# Shaping a minibinder against a DUF6894 protein

The target is a DUF6894 domain-containing protein from Alphaproteobacteria, and the sequence here may be just one domain of it. The site spans helices, strands and loops, mixing oily side chains with polar and charged ones.

Target sequence: MPRFYLHLCDSGDFLKDDEGSELTDAAVARQTAISEARSIMASDLRTGTLDLSAFIEVDDENRKYLFTVHFADAIKVKGGDLRATGGGREGQTLQ

Starting binder, 65 residues in three helices: SLRRRRLRRKGRRFGNTEEELAIIYRNLQSFVRSGEITREQAEAIYEIAVEIAEEEAREAAAEAE

The two are predicted to dock like this:
Amino acid sequence: MPRFYLHLCDSGDFLKDDEGSELTDAAVARQTAISEARSIMASDLRTGTLDLSAFIEVDDENRKYLFTVHFADAIKVKGGDLRATGGGREGQTLQ
Amino acid sequence: SLRRRRLRRKGRRFGNTEEELAIIYRNLQSFVRSGEITREQAEAIYEIAVEIAEEEAREAAAEAE
């Protein structure tokens, strides 16, 4: 299985994923990133914080950028939406 | 921050789902009052929190078997 790297970027912290995860494909990697974002947000809400500006960057096994999952977008996607919305970096770049 | 990043899903448990969701609900209402999110967003987040809490409970039960 290909390996994907899911880096967490939040309010001034960058948590690099040096281990990665073996996942079937990029669609599964995106769903995994969505699930992680939701879990972090639920945990933060227990302590009274919520940072919708946070995001997870997903890189492929060659460490090449694939797409970004914004926390705000993770709360709009329910049930593992596998539609390829990773049409590039428009949500992450200066666009 | 690092502690939130280090989610060891398997060994992590909160008291019970009902108590956890009540805390989340109150915090979401506060964010709506402050204008940080809309009521519609708060409802969506709450539904997601319910699903996550149920998944965590199922994972914890499966691990214990």

Every structure and outcome below is a computed prediction, plausible but untested by experiment. Each trial edits the best design so far, the incumbent, and is judged against it.

## Across the three helices

Trial 1 puts tyrosine in place of Glu51, in binder helix 3. The starting design cannot be placed reliably on the target, so its contacts are unknown. Would the Glu51Tyr variant lose grip?

Prediction: Yes, its grip would loosen. The variant cannot be placed either, leaving no contacts to explain the loss.

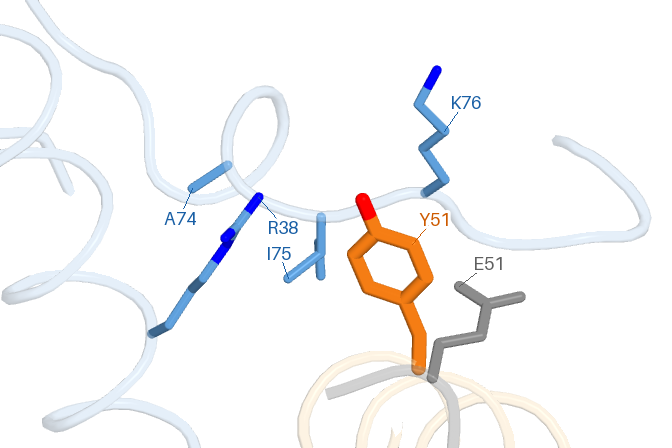
Glu51Tyr, with the old binder laid onto the new pose, showing the old side chain in gray, the new in orange, and target Arg38, Ala74, Ile75 and Lys76 in blue. The close-ups each come from a single predicted structure, whose polar contacts are dashed; some don't hold up in repeat predictions, and the text doesn't count them.

Trial 2 removes charges from binder helices 1 and 2. Does Arg5Trp/Glu20Ser impair binding?

Prediction: No, binding is left about intact. Trp5 rests on target Ile40, and Ser20 hydrogen-bonds to target Arg46. These contacts bring no clear advantage, so the starting design stays.

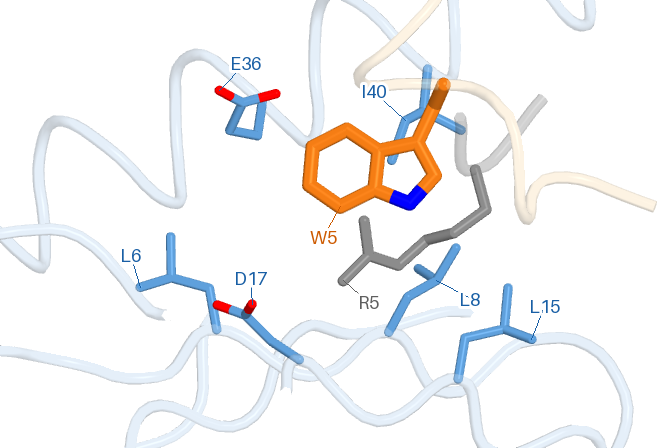
Arg5Trp, with target Leu6, Leu8, Leu15 and Ile40.

Trial 3 shortens a polar side chain in binder helix 2. What's the likely effect of Asn27Ser?

Prediction: Likely a loss in binding. Serine has less reach than asparagine, but with both poses uncertain, the cause remains open.

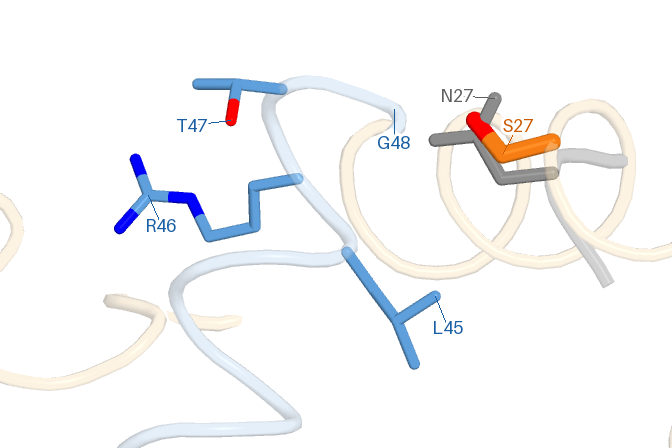
Asn27Ser, with target Leu45, Arg46, Thr47 and Gly48.

Trial 4 makes binder helix 1 more hydrophobic. What happens to binding when the binder carries Arg5Leu/Leu7Phe?

Prediction: Binding probably stays level. There is still no dependable pose, and neither edit is kept.

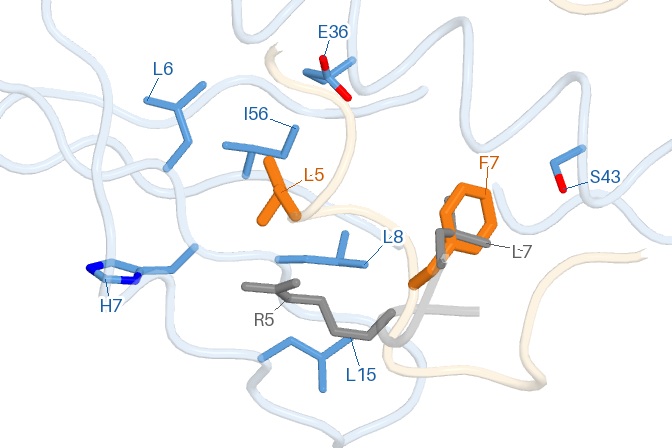
Arg5Leu/Leu7Phe, with the old binder laid onto the new pose, and target Leu8, Leu15, Glu36 and Ser43.

## Around target Leu45 and Leu50

Trial 5 swaps binder Ile45, in helix 3, for its isomer. If the Ile45Leu variant were made, would it lose grip on the target?

Prediction: No, its grip would tighten, and it becomes the incumbent. The binder now has a credible pose, with its Leu45 nestled among target Met41, Leu45, Leu50 and Ile75. Leucine branches farther from the backbone than isoleucine and is more at home in a helix. Either feature could help it fit this hydrophobic patch.

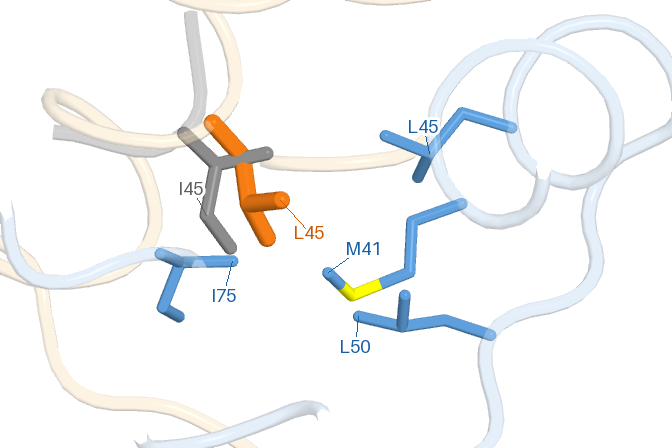
Binder Ile45Leu, with target Met41, Leu45, Leu50 and Ile75.

Trial 6 enlarges binder Ile37, a loop residue lying against target Leu50. Does Ile37Trp impair binding?

Prediction: Yes, binding is severely impaired. The binder no longer settles in a reliable position, perhaps because tryptophan's double ring is too bulky for the space beside target Leu50.

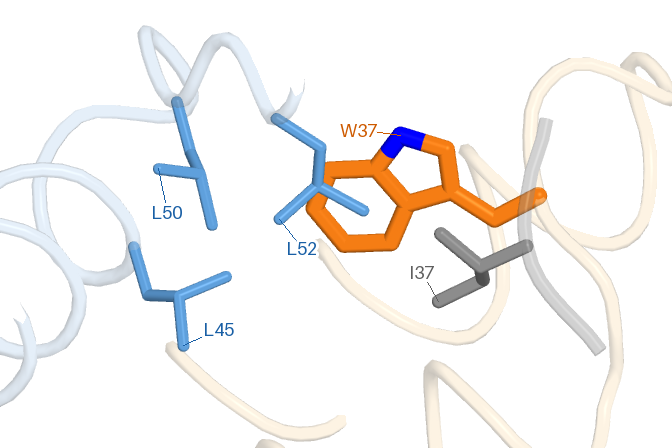
Ile37Trp, with target Leu45, Leu50 and Leu52.

Trial 7 changes binder Arg4, in helix 1, which has no steady partner, and Leu28, in helix 2, which leans on target Leu45. What's the likely effect of Arg4Lys/Leu28Trp?

Prediction: Likely a large loss in binding. The pose becomes uncertain. Crowding by Trp28 is the natural suspect, since Arg4Lys preserves the charge, but the edits are not tested apart.

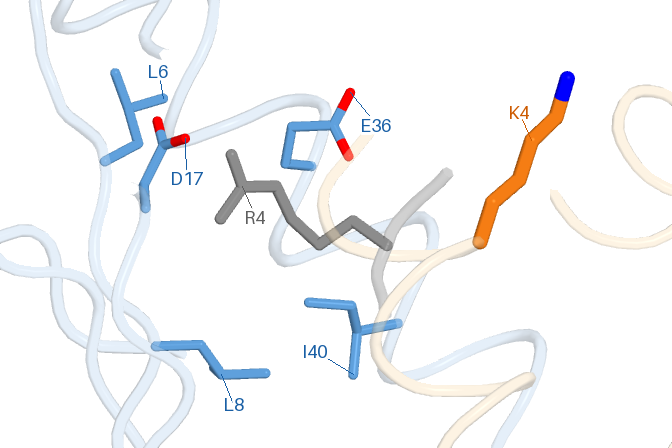
Arg4Lys, with target Leu6, Leu8, Asp17, Glu36 and Ile40.

## Along helices 1 and 3

Trial 8 replaces binder Arg8, a helix 1 residue without a consistent target contact. What happens to binding with Arg8Tyr?

Prediction: Binding probably stays level, and the incumbent stands. The binder shifts, and Tyr8 only grazes target Glu36 and Ile40, presumably burying too little of its ring to matter.

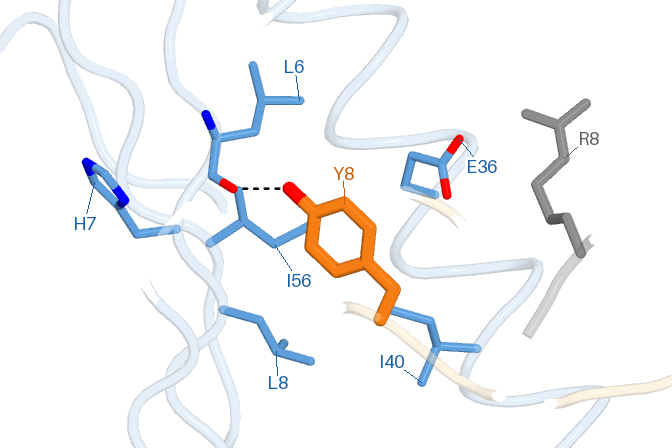
Arg8Tyr, with the old binder laid onto the new pose, and target Leu6, Leu8, Glu36 and Ile40.

Trial 9 returns to binder Leu45, seated against target Met41, Leu45, Leu50 and Ile75. Would the Leu45Trp variant lose grip?

Prediction: Yes, its grip would loosen sharply. No trustworthy pose remains. Isoleucine, leucine and tryptophan are all hydrophobic, so leucine's lead over both suggests that shape and size matter here.

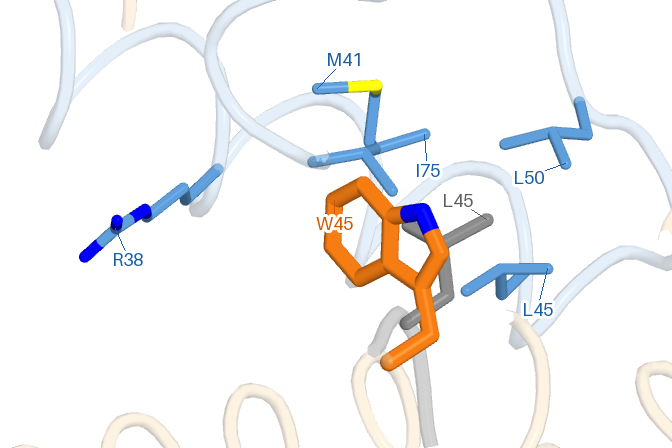
Binder Leu45Trp, with target Arg38, Met41, Leu45, Leu50 and Ile75.

Trial 10 reverses the charge of binder Glu55, farther along helix 3 and without a stable target contact. Does Glu55Arg impair binding?

Prediction: No, it improves binding and is carried forward. The pose moves, yet Arg55 finds no steady partner either, so direct contacts do not explain the gain. A positive charge might simply suit a target that is acidic overall.

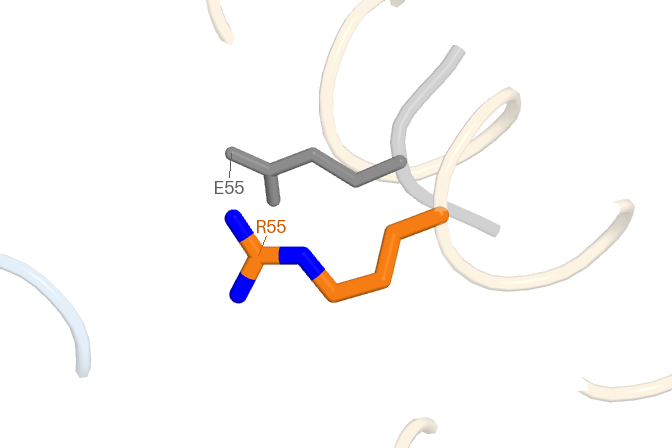
Glu55Arg, with no target residue near enough to draw.

## Helix 2, its following loop and helix 1

Trial 11 alters three binder residues. In helix 2, Glu20 forms a salt bridge with target Arg46, and Phe31 sits on target Leu45, Thr49 and Leu50. In the following loop, Glu36 brushes target Leu52. What's the likely effect of Glu20Asp/Phe31Met/Glu36Leu?

Prediction: Likely a loss in binding. In a shifted pose, Asp20 keeps the salt bridge, Met31 meets the ring's former partners plus target Gly48, and Leu36 has no lasting contact. Flexible methionine may cover the patch less snugly than a rigid ring, though the contacts single out no culprit.

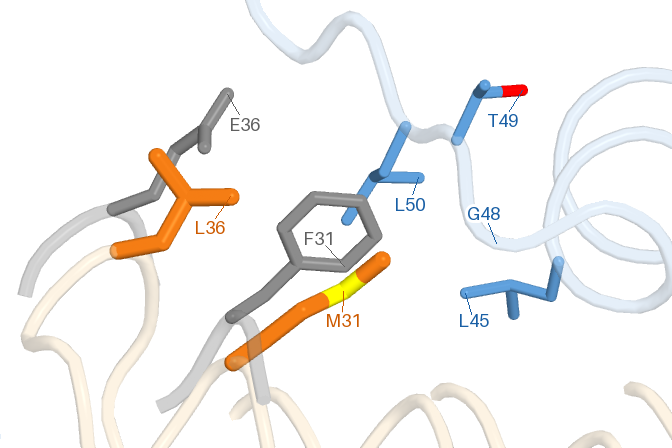
Phe31Met/Glu36Leu, with target Leu45, Gly48, Thr49 and Leu50.

Trial 12 changes binder Arg6, which reaches from helix 1 to target Leu8 and Leu15, along with binder Glu36, lightly touching target Leu52. What happens to binding with Arg6Tyr/Glu36Lys?

Prediction: Binding probably improves greatly, and both edits join the incumbent. Tyr6 lies against target Leu8 and Ile40 and hydrogen-bonds to target Asp44. Tyrosine seems well suited, offering a ring to the oily residues and a hydroxyl to the acid. Lys36 runs along target Leu50 and Leu52 and hydrogen-bonds to the backbone of the former.

The binder also repositions. Its Leu2 and Arg3 gain backbone hydrogen bonds to target Glu36, while some packing disappears, including that of binder Leu45 on target Met41. Neither edit can take the credit alone.

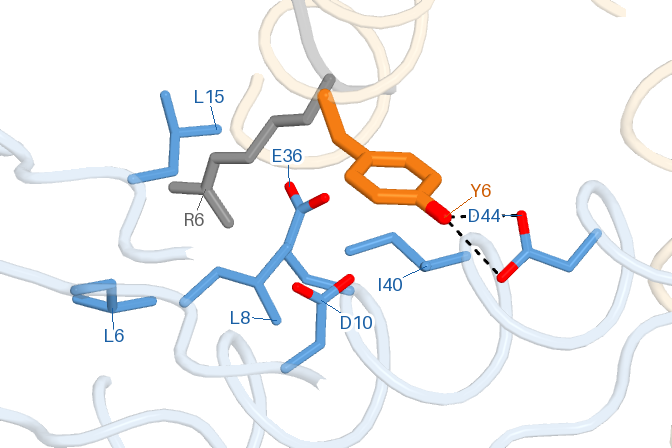
Arg6Tyr, with target Leu8, Leu15, Ile40 and Asp44.

Trial 13 edits binder Arg5, in helix 1, which pairs with target Asp17 and hydrogen-bonds to the backbone of target Lys16. It also edits binder Phe31, now on target Leu45, Gly48 and Leu50, and binder Ile37, on that same Leu50. Would the Arg5Gln/Phe31Tyr/Ile37Val variant lose grip?

Prediction: Yes, its grip would loosen a great deal. Gln5 only skims target Leu15, Asp17 and Glu19, and Val37 scarcely reaches target Leu50 and Leu52. Tyr31 hydrogen-bonds to the backbone of target Gly48 but leaves target Leu45, and binder Lys36 lets go of target Leu50. The lost salt bridge and thinner packing plausibly both contribute.

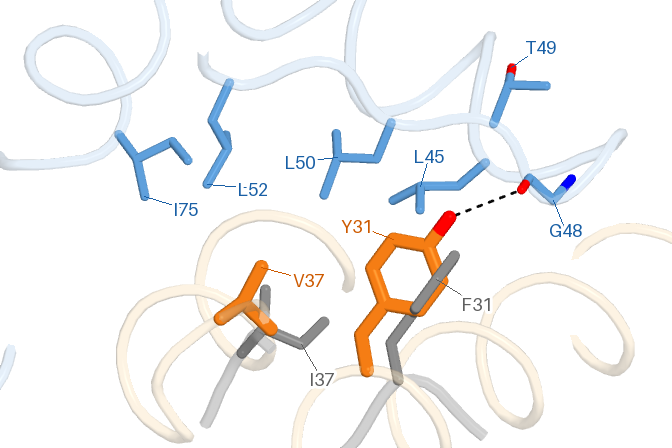
Phe31Tyr/Ile37Val, with target Leu45, Gly48, Leu50 and Leu52.

## The target helix from Glu36 to Arg46

Trial 14 involves binder Arg3, in helix 1, which touches target Ser39 and Ile40 and hydrogen-bonds to target Ser43. Binder Arg13, in a loop, makes a backbone hydrogen bond to target Arg46, whose like charge is near both arginines. Binder Ser30, in helix 2, has no regular partner. Does Arg3Tyr/Arg13Pro/Ser30Ala impair binding?

Prediction: Yes, binding is impaired. Tyr3 retains a backbone hydrogen bond to target Glu36 and contact with target Ser39, but loses target Ile40 and Ser43. Pro13 keeps its backbone bond, and Ala30 stays unengaged. The lost contacts, or proline's stiffness in the loop, may outweigh any relief from charge repulsion.

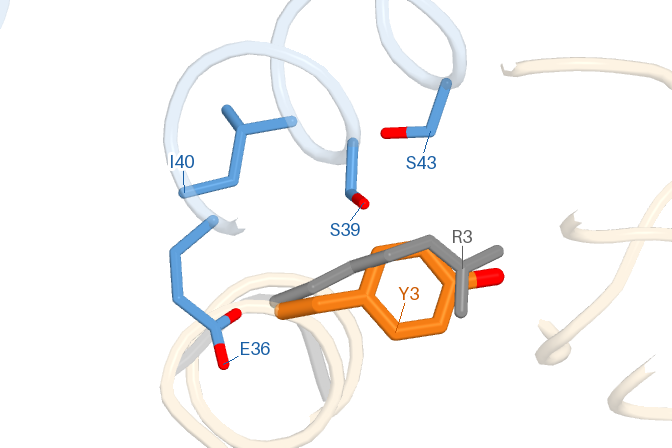
Arg3Tyr, with target Glu36, Ser39, Ile40 and Ser43.

Trial 15 changes two residues in binder helix 1: Leu7, touching target Ser43, and Arg9, paired with target Asp13 and lying on target Leu15. It also changes binder Phe31, over target Leu45, Gly48 and Leu50. What's the likely effect of Leu7Tyr/Arg9Val/Phe31Glu?

Prediction: Likely a large loss in binding. The binder can no longer be placed with confidence. Removing a salt bridge and setting a carboxylate against leucines could each be costly, but the three edits cannot be separated.

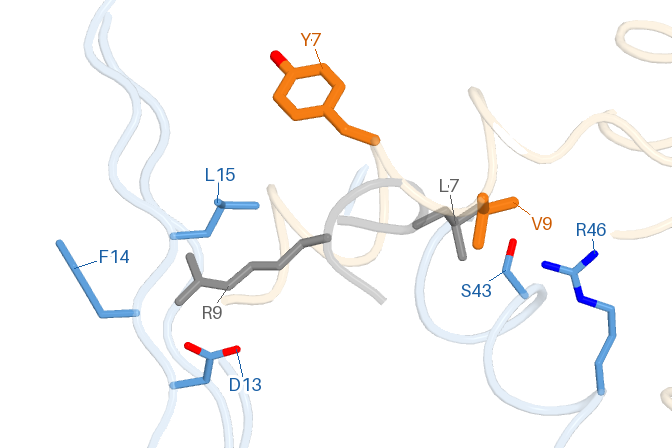
Leu7Tyr/Arg9Val, laid onto the incumbent's pose, with target Asp13, Phe14, Leu15, Ser43 and Arg46.

Trial 16 revisits binder Arg3, beside target Ser39, Ile40 and Ser43. It also edits binder Asn16, a loop residue hydrogen-bonded to target Arg46, and binder Ile52, which meets target Ser39 from helix 3. What happens to binding with Arg3Tyr/Asn16Ile/Ile52Val?

Prediction: Binding probably improves, and this variant becomes the incumbent. Tyr3 now spans target Ser39, Ile40 and Ser43. Ile16 rests on target Ala42 and Arg46, and Val52 on target Ser39 and Ala42. Among other changes, binder Arg12 gains a hydrogen bond to target Ser43, while binder Leu2 loses one to target Glu36.

Covering the small, nonpolar target Ala42 may be what helps. Arg3Tyr also appears in the losing trial 14, so its own contribution is unresolved.

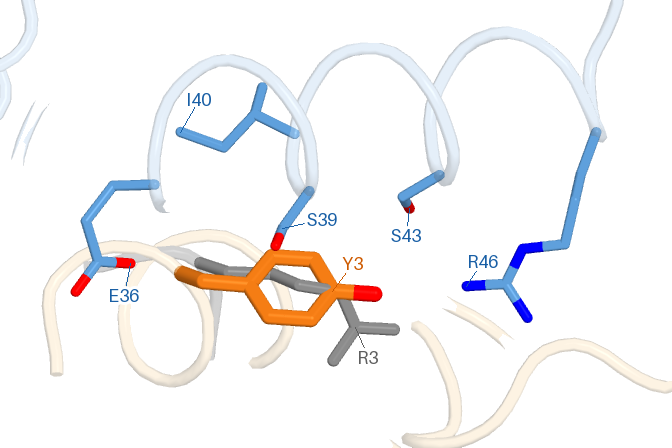
Arg3Tyr, with target Glu36, Ser39, Ile40, Ser43 and Arg46.

## The whole interface

The best design overall comes from trial 16 and carries Arg3Tyr/Arg6Tyr/Asn16Ile/Glu36Lys/Ile45Leu/Ile52Val/Glu55Arg. It is predicted to bind far better than the start, with a confidently modelled interface.

Final sequence: SLYRRYLRRKGRRFGITEEELAIIYRNLQSFVRSGKITREQAEALYEIAVEVAEREAREAAAEAE

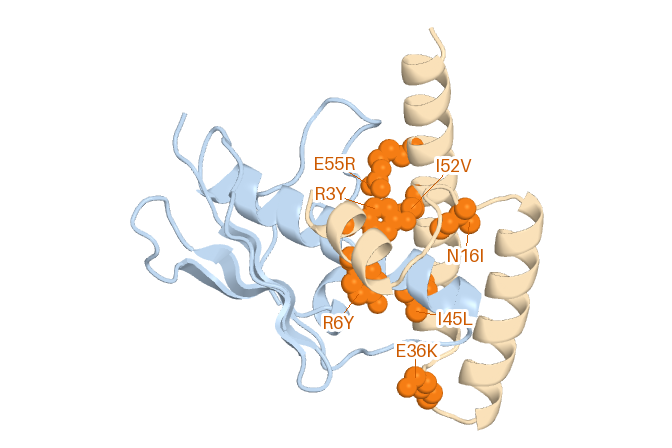
The final complex, with the target in pale blue, the binder in pale orange and side chains that differ from the start as orange spheres.

The predictions favor closely fitted hydrophobic side chains around target Leu45 and Leu50: leucine at binder positions 28 and 45, phenylalanine at 31 and isoleucine at 37, with Lys36 bonding to the target backbone alongside. The evidence is clearest at binder position 45, where single edits put leucine ahead of two alternatives.

On helix 1, they favor Leu2 and Tyr6 over target Leu8 and Ile40, with the tyrosine hydroxyl available to target Asp44. Binder Arg5, Arg9 and the loop's Arg12 supply positive partners for target Asp17, Asp13 and Asp44, respectively. Along the target helix, the favored design covers Ala42 with binder Ile16 and Val52 and pairs Arg46 with binder Glu20, while binder Arg55 now hydrogen-bonds to target Ser35 and Ser39. Most of these preferences rest on grouped edits or modelled contacts alone.

The predictions argue against tryptophan at binder positions 37 and 45. More tentatively, they also disfavor tryptophan at 28, replacing Phe31 with a flexible, polar or charged residue, and giving up the salt bridges of Arg5 and Arg9.